A histidine on a loop of the target, an ankyrin from Bacillales, offers a binder two kinds of hold: a ring to rest against and a backbone to hydrogen-bond with. The starting design, an 83-residue minibinder, uses both. The structures and outcomes described here come from a structural model, so they are plausible predictions that no experiment has checked.

Target sequence: MMNGNPLDKELVREFIFAAHGDFAKVQVLYEQEPALLHAVMNWDTGDWESGLGAAAHTGRRDIASFLLARGARMDIFTAAMLGNLAIVQAMIEAQPEALTATGAHGIPLLHHAKMGGEQAQPVFDYLQTKMTEEATA

Starting binder sequence: LKIEKASSKEELLERLTKDVKEAKSGMEAKEIMIKARAILKKKFGLSSYVHFKQNEDGSYKFKIEVSEGPKGPPISIVTIKYR

Predicted starting complex, target first:
């Protein structure tokens, strides 16, 4: 069913679940089916998640870096977890609404920076400052 | 699932703990948590987010934070250890 057919939903589900913390399984499944790199799961009524998104909200730099190196597309949630202040700033300048955006499972942008730990502290501080300025504007 | 029959946020969160602990896998437990989020919104008009982490021993720590609206402070926070 998988070869020559649309990606199996159960395989996508397994890959994305693994991306929350099982790096060995992510690698095995990616090598088996590289198309999983861009797959997105609808867990319920519009709760969309990709493998990169899963790594981002769990703070898994190793998984996120692996997927990005293979062509996964950077987004603001991953940039925030990784501590890439330049990307986060540019995206919020281009789209101010992103400050209050949520990723998979309703997880706030600020939470992604929190999961990035010390390396993401400059992004966390930037986001808190922006959120305070928006609340007082 | 027992969360589907809940008549209040408080009852839902109590039933959630039971449903998650009875789950057959970490993936099923995650799906139950996400369903609880959907029910909170649809039945009770409440915002929430769900997070989980797998510990080194293979167990999972699931968390749900519930608020009145998407920008409001949390009114309930529940953490569940699964296996």

The histidine is target His105. The binder's second helix runs from the target's Arg13 and Phe17 past its Trp43 to this loop, where binder Arg37 hydrogen-bonds to the His105 backbone. The binder's first strand makes a backbone-to-backbone bond with His105 through Val50, and lies along target Gly106, Ile107 and Pro108. Each trial makes several substitutions in the running best, which begins as the starting design.

Trial 1 makes Lys30→Tyr, Ile34→Phe, Lys35→Tyr and Ser48→His, and ranks far worse. The model cannot place this variant reliably. In the starting helix, Lys30 and Ile34 both sit against target Trp43 and His105, so aromatic rings there may crowd the interface.

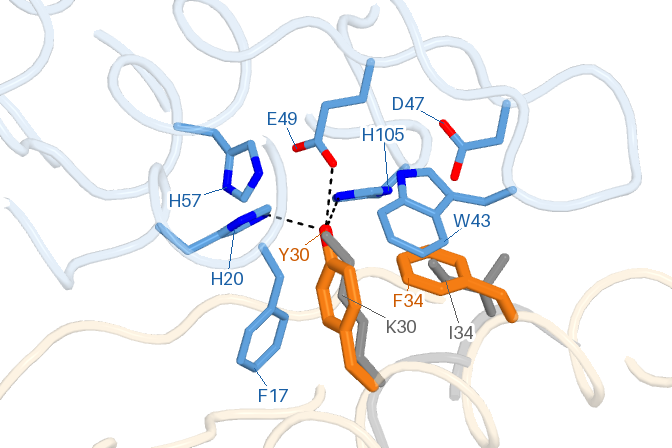
Lys30→Tyr and Ile34→Phe near target Phe17, Trp43 and His105, with old side chains gray, new ones orange and target residues blue. Only one of the repeated predictions is pictured each time, with dashes for its possible hydrogen bonds; the text follows the consensus of the predictions, so the two can differ.

In trial 2, Arg37→Tyr, Ser48→His, Phe52→Leu and Lys71→Arg make predicted binding much weaker. Leu52 still meets target Phe17 and His20, but Tyr37 lacks the arginine's bond to the target His105 backbone. The strand also loses its bonds from Val50 to target His105 and from His51 to target His57, suggesting that it has loosened.

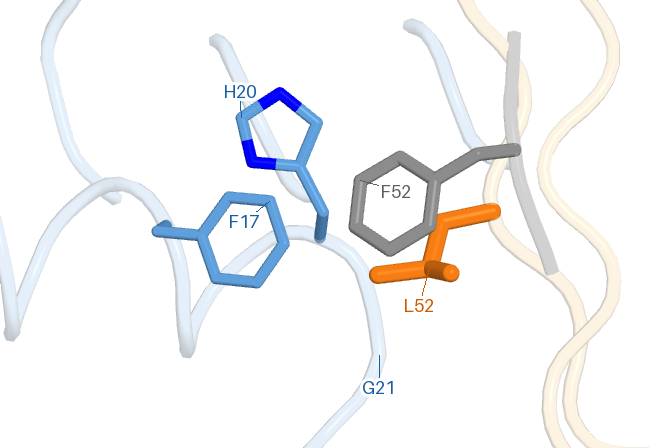
Phe52→Leu beside target Phe17, His20 and Gly21, with the old binder laid onto the new pose.

Trial 3 combines Lys30→Pro, Glu31→Ser and Arg37→Glu. It ranks far worse, and no dependable complex emerges. Proline tends to disrupt a helix, serine cannot reproduce Glu31's salt bridge to target Arg13, and glutamate cannot donate Arg37's hydrogen bond. Any of these could be responsible.

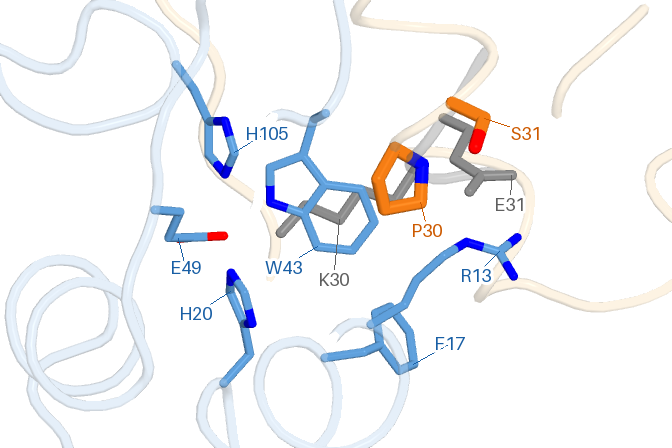
Lys30→Pro and Glu31→Ser near target Arg13, Phe17 and Trp43, with the variant laid onto the earlier design's pose.

With Gly26→Ile, Lys30→Asn, Ser48→Asn and Val50→Leu, trial 4 also ranks far worse, its pose uncertain. Gly26 lies at the edge of target Phe17, where isoleucine may not fit. Asparagine has less reach than Lys30, and leucine favors a strand less than Val50 does.

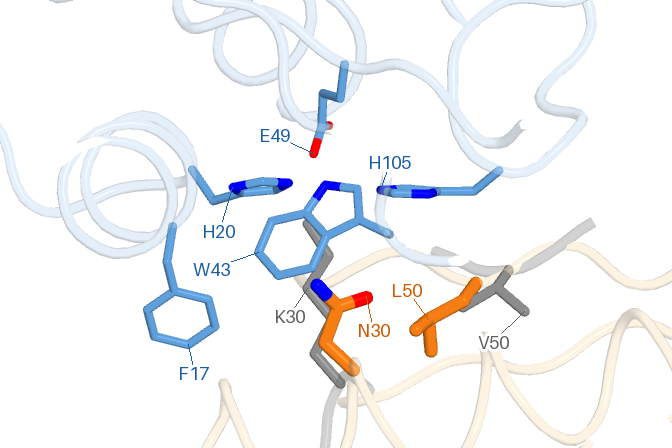
Lys30→Asn and Val50→Leu near target Phe17, Trp43 and His105, with the variant laid onto the earlier design's pose.

Trial 5 introduces Lys30→Leu, His51→Tyr and Lys53→Gln, and predicted binding is stronger. Leu30 gives up the lysine's hydrogen bonds to target His20 and His105 and its salt bridge to target Glu49, but stays against the target's Phe17 and Trp43. Those aromatic neighbors may favor a nonpolar side chain, since a charge is costly to bury. On the strand, Tyr51 keeps target Ile107 and His111 while losing His57 and Met115, and Gln53 only grazes target Met115. No one substitution can take the credit, and all three enter the running best.

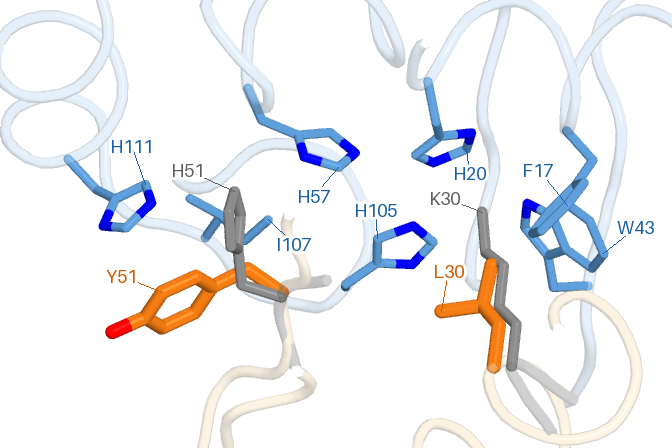
Lys30→Leu and His51→Tyr among target Phe17, Trp43, His105, Ile107 and His111.

Trial 6, with Met27→Arg, Gln54→Arg and Tyr82→Asp, ranks worse. Arg27 keeps the methionine's contacts and adds a salt bridge to target Glu10, but it also puts a positive charge beside target Arg13, which may offset the gain. Arg54 only brushes target Gly21 and Asp22, and position 82 has no lasting contact before or after.

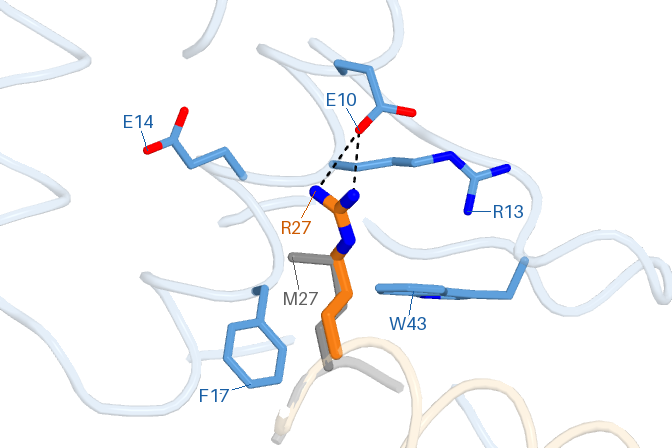
Met27→Arg near target Glu10, Arg13, Phe17 and Trp43.

Gly26→Asp, Tyr49→Trp, Tyr51→His and Gln54→Asn make up trial 7, where predicted binding is much weaker. Trp49 covers the same target residues as the tyrosine, and Asn54 gains a bond to the target His20 backbone. However, His51 loses touch with target Ile107, and Asp26 presses a charge against target Phe17, probably a poor match for that ring.

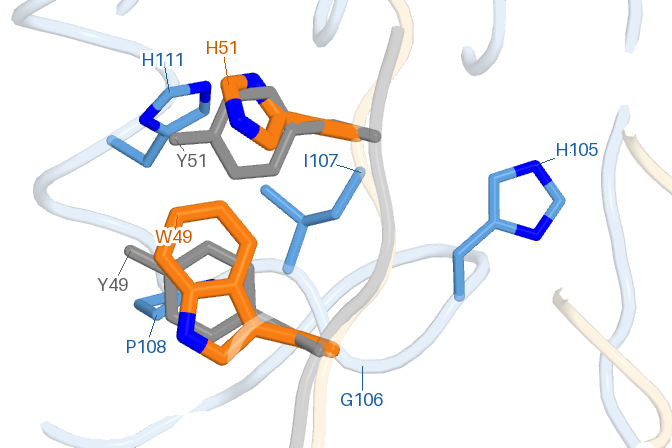
Tyr49→Trp and Tyr51→His along target Gly106, Ile107, Pro108 and His111.

Trial 8 tests Met27→Val, Arg37→Leu and Phe52→Leu, and the variant ranks worse. Val27 retains the methionine's partners. Leu37 rests against target His105 but cannot hydrogen-bond to its backbone, and Leu52 keeps target His20 while losing Phe17. Either loss may contribute.

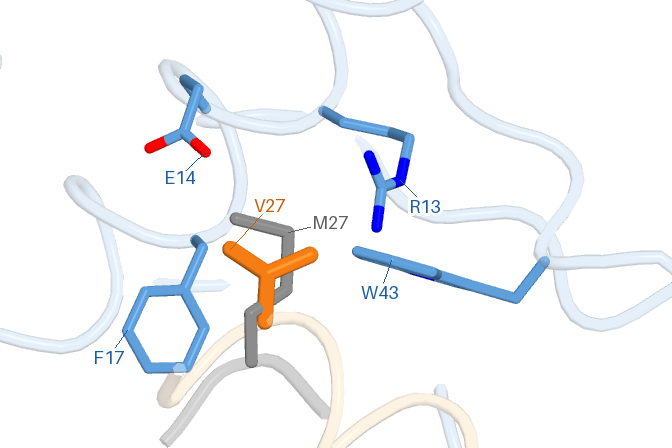
Met27→Val beside target Arg13, Glu14, Phe17 and Trp43.

In trial 9, Lys42→Glu, Tyr49→Ile and Gln54→Arg leave the rank about the same. Ile49 lies along target Gly106, Ile107 and Pro108 without the tyrosine's reach to His111, while Arg54 comes to rest on target Asp22. Position 42 stays clear of the target. The changes may be minor or may cancel, and none is carried forward.

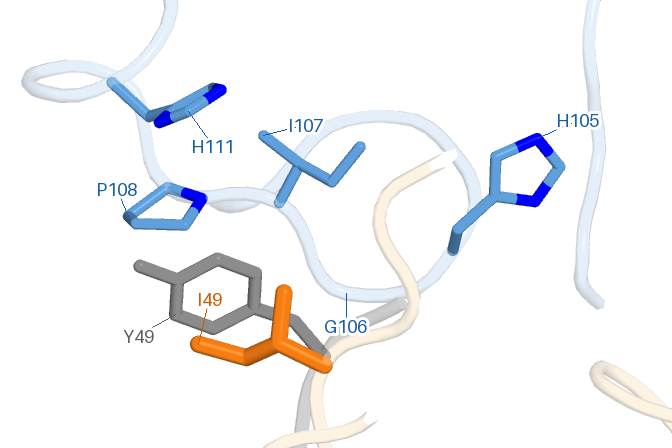
Tyr49→Ile along target Gly106, Ile107, Pro108 and His111.

Trial 10 brings Phe52→Val, Gln54→Glu and Tyr60→Lys, with much weaker predicted binding. Binder Phe52 and Tyr60 both leaned on target Phe17. The short valine no longer reaches it, and the lysine meets target Gly21 instead. Binder Phe62 picks up contact with Phe17 and Glu54 forms a salt bridge with target Arg60, but these apparently do not compensate.

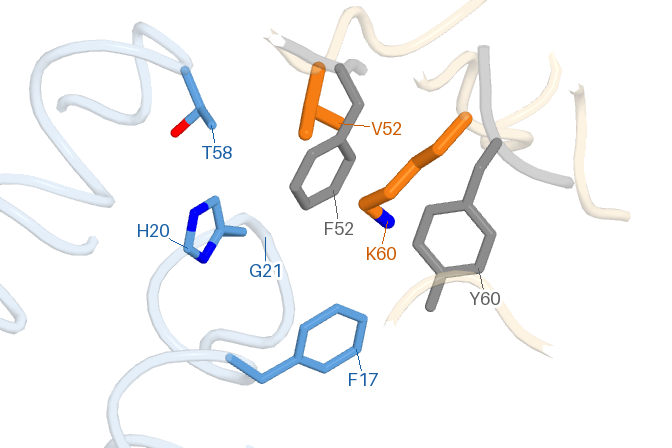
Phe52→Val and Tyr60→Lys near target Phe17, His20, Gly21 and Thr58.

Trial 11 carries Gly26→Glu, Met27→Phe, Val50→Gly and Lys71→Arg and ranks far worse, without a trustworthy pose. Added bulk at binder positions 26 and 27 may crowd target Phe17. Glycine can in principle make Val50's backbone bond, but its flexibility may unsettle the strand.

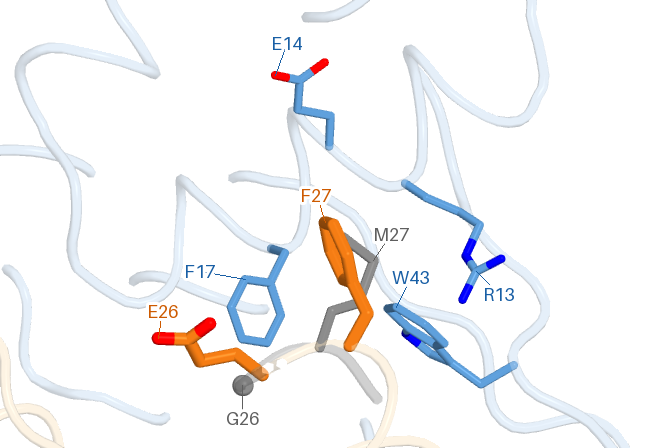
Met27→Phe and Gly26→Glu near target Arg13, Glu14, Phe17 and Trp43.

Trial 12 makes Ile34→Val, Tyr49→Ile, Phe52→Ile and Gln54→Arg, and ranks better. In the helix, Val34 keeps target Trp43 and Asp47 and loses His105, which binder Leu30 now touches. On the strand, Ile49 covers target Gly106 through Pro108, and Ile52 holds target Phe17 and His20. Arg54 forms a salt bridge with target Asp22, and binder Gln53 gains a bond to the target Thr58 backbone.

Ile49 and Arg54 brought no gain in trial 9, so Val34 or Ile52 may be helping the strand settle. Isoleucine plausibly suits position 52 by combining valine's preference for strands with a longer reach. All four substitutions join the running best.

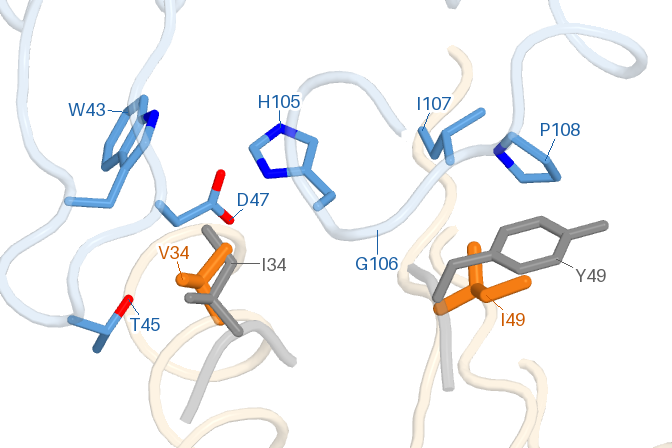
Tyr49→Ile and Ile34→Val near target Trp43, Asp47, His105, Ile107 and Pro108.

Predicted binding is much weaker in trial 13, which makes Met27→Phe, Glu31→Ala and Ser48→Leu. Phe27 trades target Glu14 for Met41, and Ala31 cannot form the salt bridge to target Arg13. Binder Arg37 and Gln53 lose their bonds to the target backbone and Ile52 leaves target Phe17, suggesting a shift across the interface.

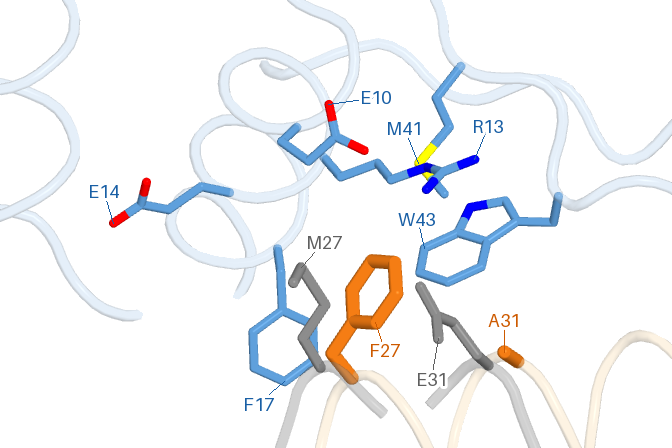
Met27→Phe and Glu31→Ala near target Arg13, Phe17, Met41 and Trp43.

Trial 14 tries Met27→Leu, Leu30→Ile and Glu31→Phe, and ranks far worse. Leu27 loses target Glu14, and Ile30 loses target His105. Phe31 touches target Arg13, Met41 and Trp43, but the salt bridge is gone. Extra nonpolar surface seems a poor replacement for that charge pair.

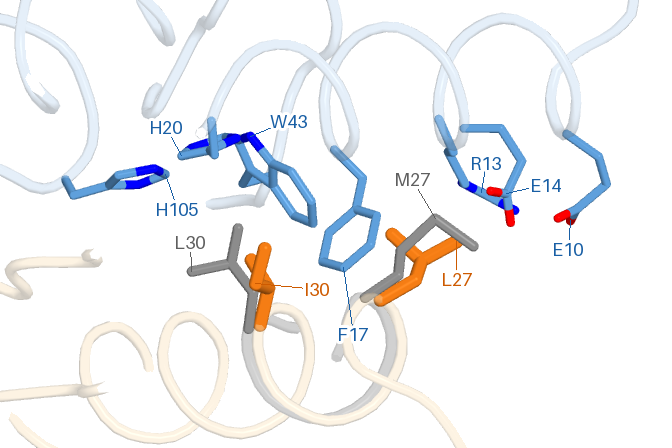
Met27→Leu and Leu30→Ile near target Arg13, Phe17, Trp43 and His105.

Glu31→Ser, Arg37→Tyr and Gln53→Asp, in trial 15, give much weaker predicted binding. Each removes a polar link to the target: Glu31's salt bridge to Arg13, Arg37's bond to the His105 backbone and Gln53's bond to the Thr58 backbone. These span the interface, so their joint loss probably loosens both helix and strand.

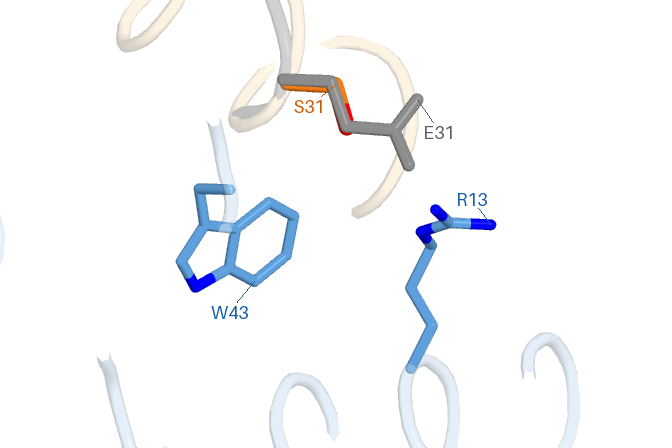
Glu31→Ser beside target Arg13 and Trp43.

Trial 16 combines Arg37→Pro, Tyr51→Ile, Ile52→Glu and Arg54→Ala. The variant ranks far worse, and its placement is unresolved. Proline may distort the helix, glutamate puts a charge where Ile52 met target Phe17, and alanine cannot pair with target Asp22 as Arg54 did.

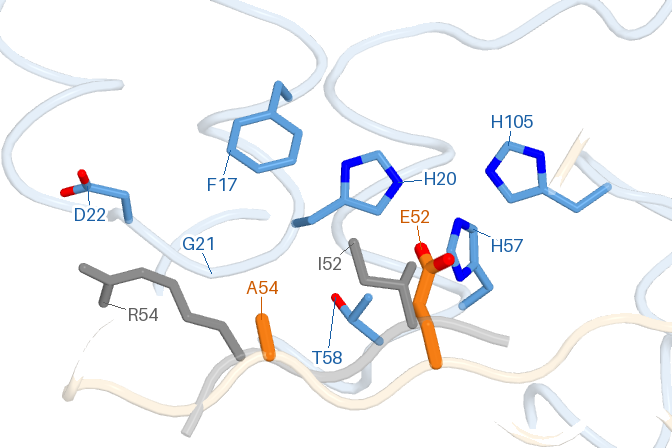
Ile52→Glu and Arg54→Ala near target Phe17, His20, Gly21 and Asp22.

With Arg37→Leu, Ala38→Leu and Tyr51→Leu, trial 17 ranks worse. Leu51 preserves the tyrosine's contacts with target Ile107 and His111, and Leu38 reaches target Thr45. But Leu37 again lacks the bond to the target His105 backbone, and binder Val34 parts from target Trp43, losses that may outweigh the new contact.

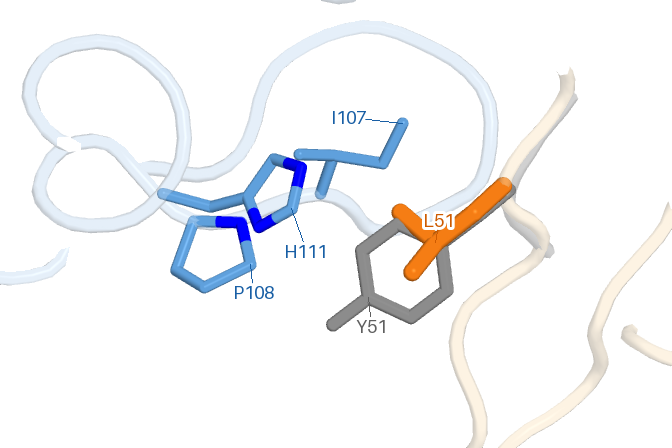
Tyr51→Leu beside target Ile107, Pro108 and His111.

Trial 18 makes Glu31→Gln, Lys35→Asn, Ile52→Thr and Arg54→Glu, and predicted binding is weaker. Gln31 replaces the salt bridge with hydrogen bonds to target Arg13 and the Trp43 backbone. Thr52 loses target Phe17, Glu54 brings a like charge near target Asp22, and binder Gln53 loses its bond to target Thr58. The cost may therefore lie largely in the strand.

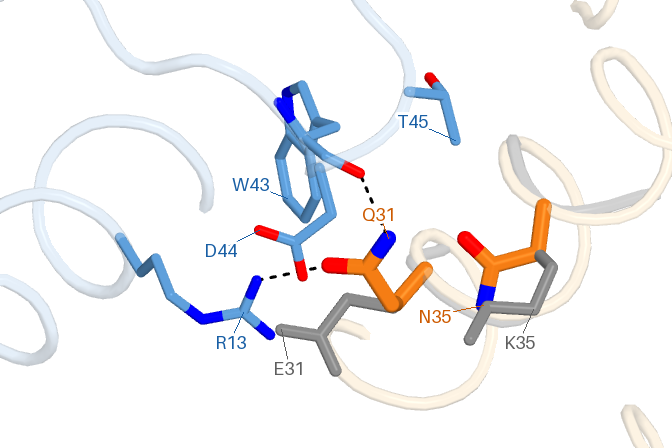
Glu31→Gln and Lys35→Asn near target Arg13, Trp43, Asp44 and Thr45.

In trial 19, Met27→Arg, Arg37→Thr, Gln53→Met and Tyr60→Leu rank far worse. Arg27 forms salt bridges with target Glu10 and Glu14 but leaves Trp43, while Leu60 stays against target Phe17. Thr37 and Met53 make no lasting contact, so their predecessors' bonds to the target backbone vanish. As in trial 6, new salt bridges do not appear to cover the losses.

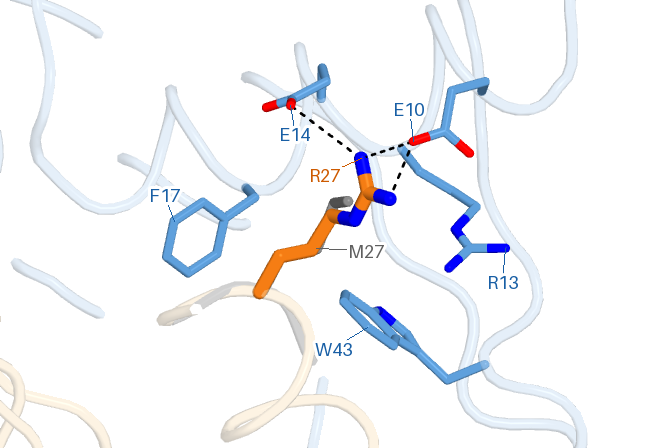
Met27→Arg among target Glu10, Arg13, Glu14, Phe17 and Trp43.

The best design overall comes from trial 12 and carries Lys30→Leu, Ile34→Val, Tyr49→Ile, His51→Tyr, Phe52→Ile, Lys53→Gln and Gln54→Arg. It ranks far better than the start, and its interface is modelled with confidence.

Final binder sequence: LKIEKASSKEELLERLTKDVKEAKSGMEALEIMVKARAILKKKFGLSSIVYIQRNEDGSYKFKIEVSEGPKGPPISIVTIKYR

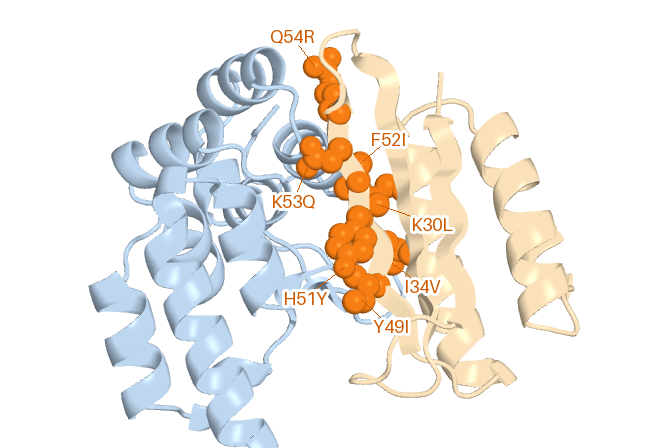
The final complex, with the target pale blue, the binder pale orange and side chains that differ from the start as orange spheres.

The predictions favor a binder that covers the target's Phe17 and Trp43 with nonpolar side chains and anchors itself with polar links around them, although no trial isolates a single position. On the helix, that means a flexible methionine at 27, leucine at 30 and a compact valine at 34. Binder Glu31 supplies the negative charge for target Arg13, and Arg37 donates a hydrogen bond to the target His105 backbone. Every variant replacing Met27, Glu31 or Arg37 ranks worse.

On the first strand, the predictions favor isoleucine at 49 along target Gly106 through Pro108, valine at 50 for the backbone pairing with target His105, and tyrosine at 51 against target Ile107 and His111. Position 52 suits a nonpolar residue long enough to reach target Phe17, as isoleucine does, with Tyr60 helping from the next strand. Binder Gln53 bonds to the target Thr58 backbone, and Arg54 offers a positive charge to target Asp22. The changes to avoid, on these predictions, are larger residues at binder positions 26 and 48, proline in the helix, acidic side chains against target Phe17, and added bulk or salt bridges gained at the expense of bonds to the target's backbone.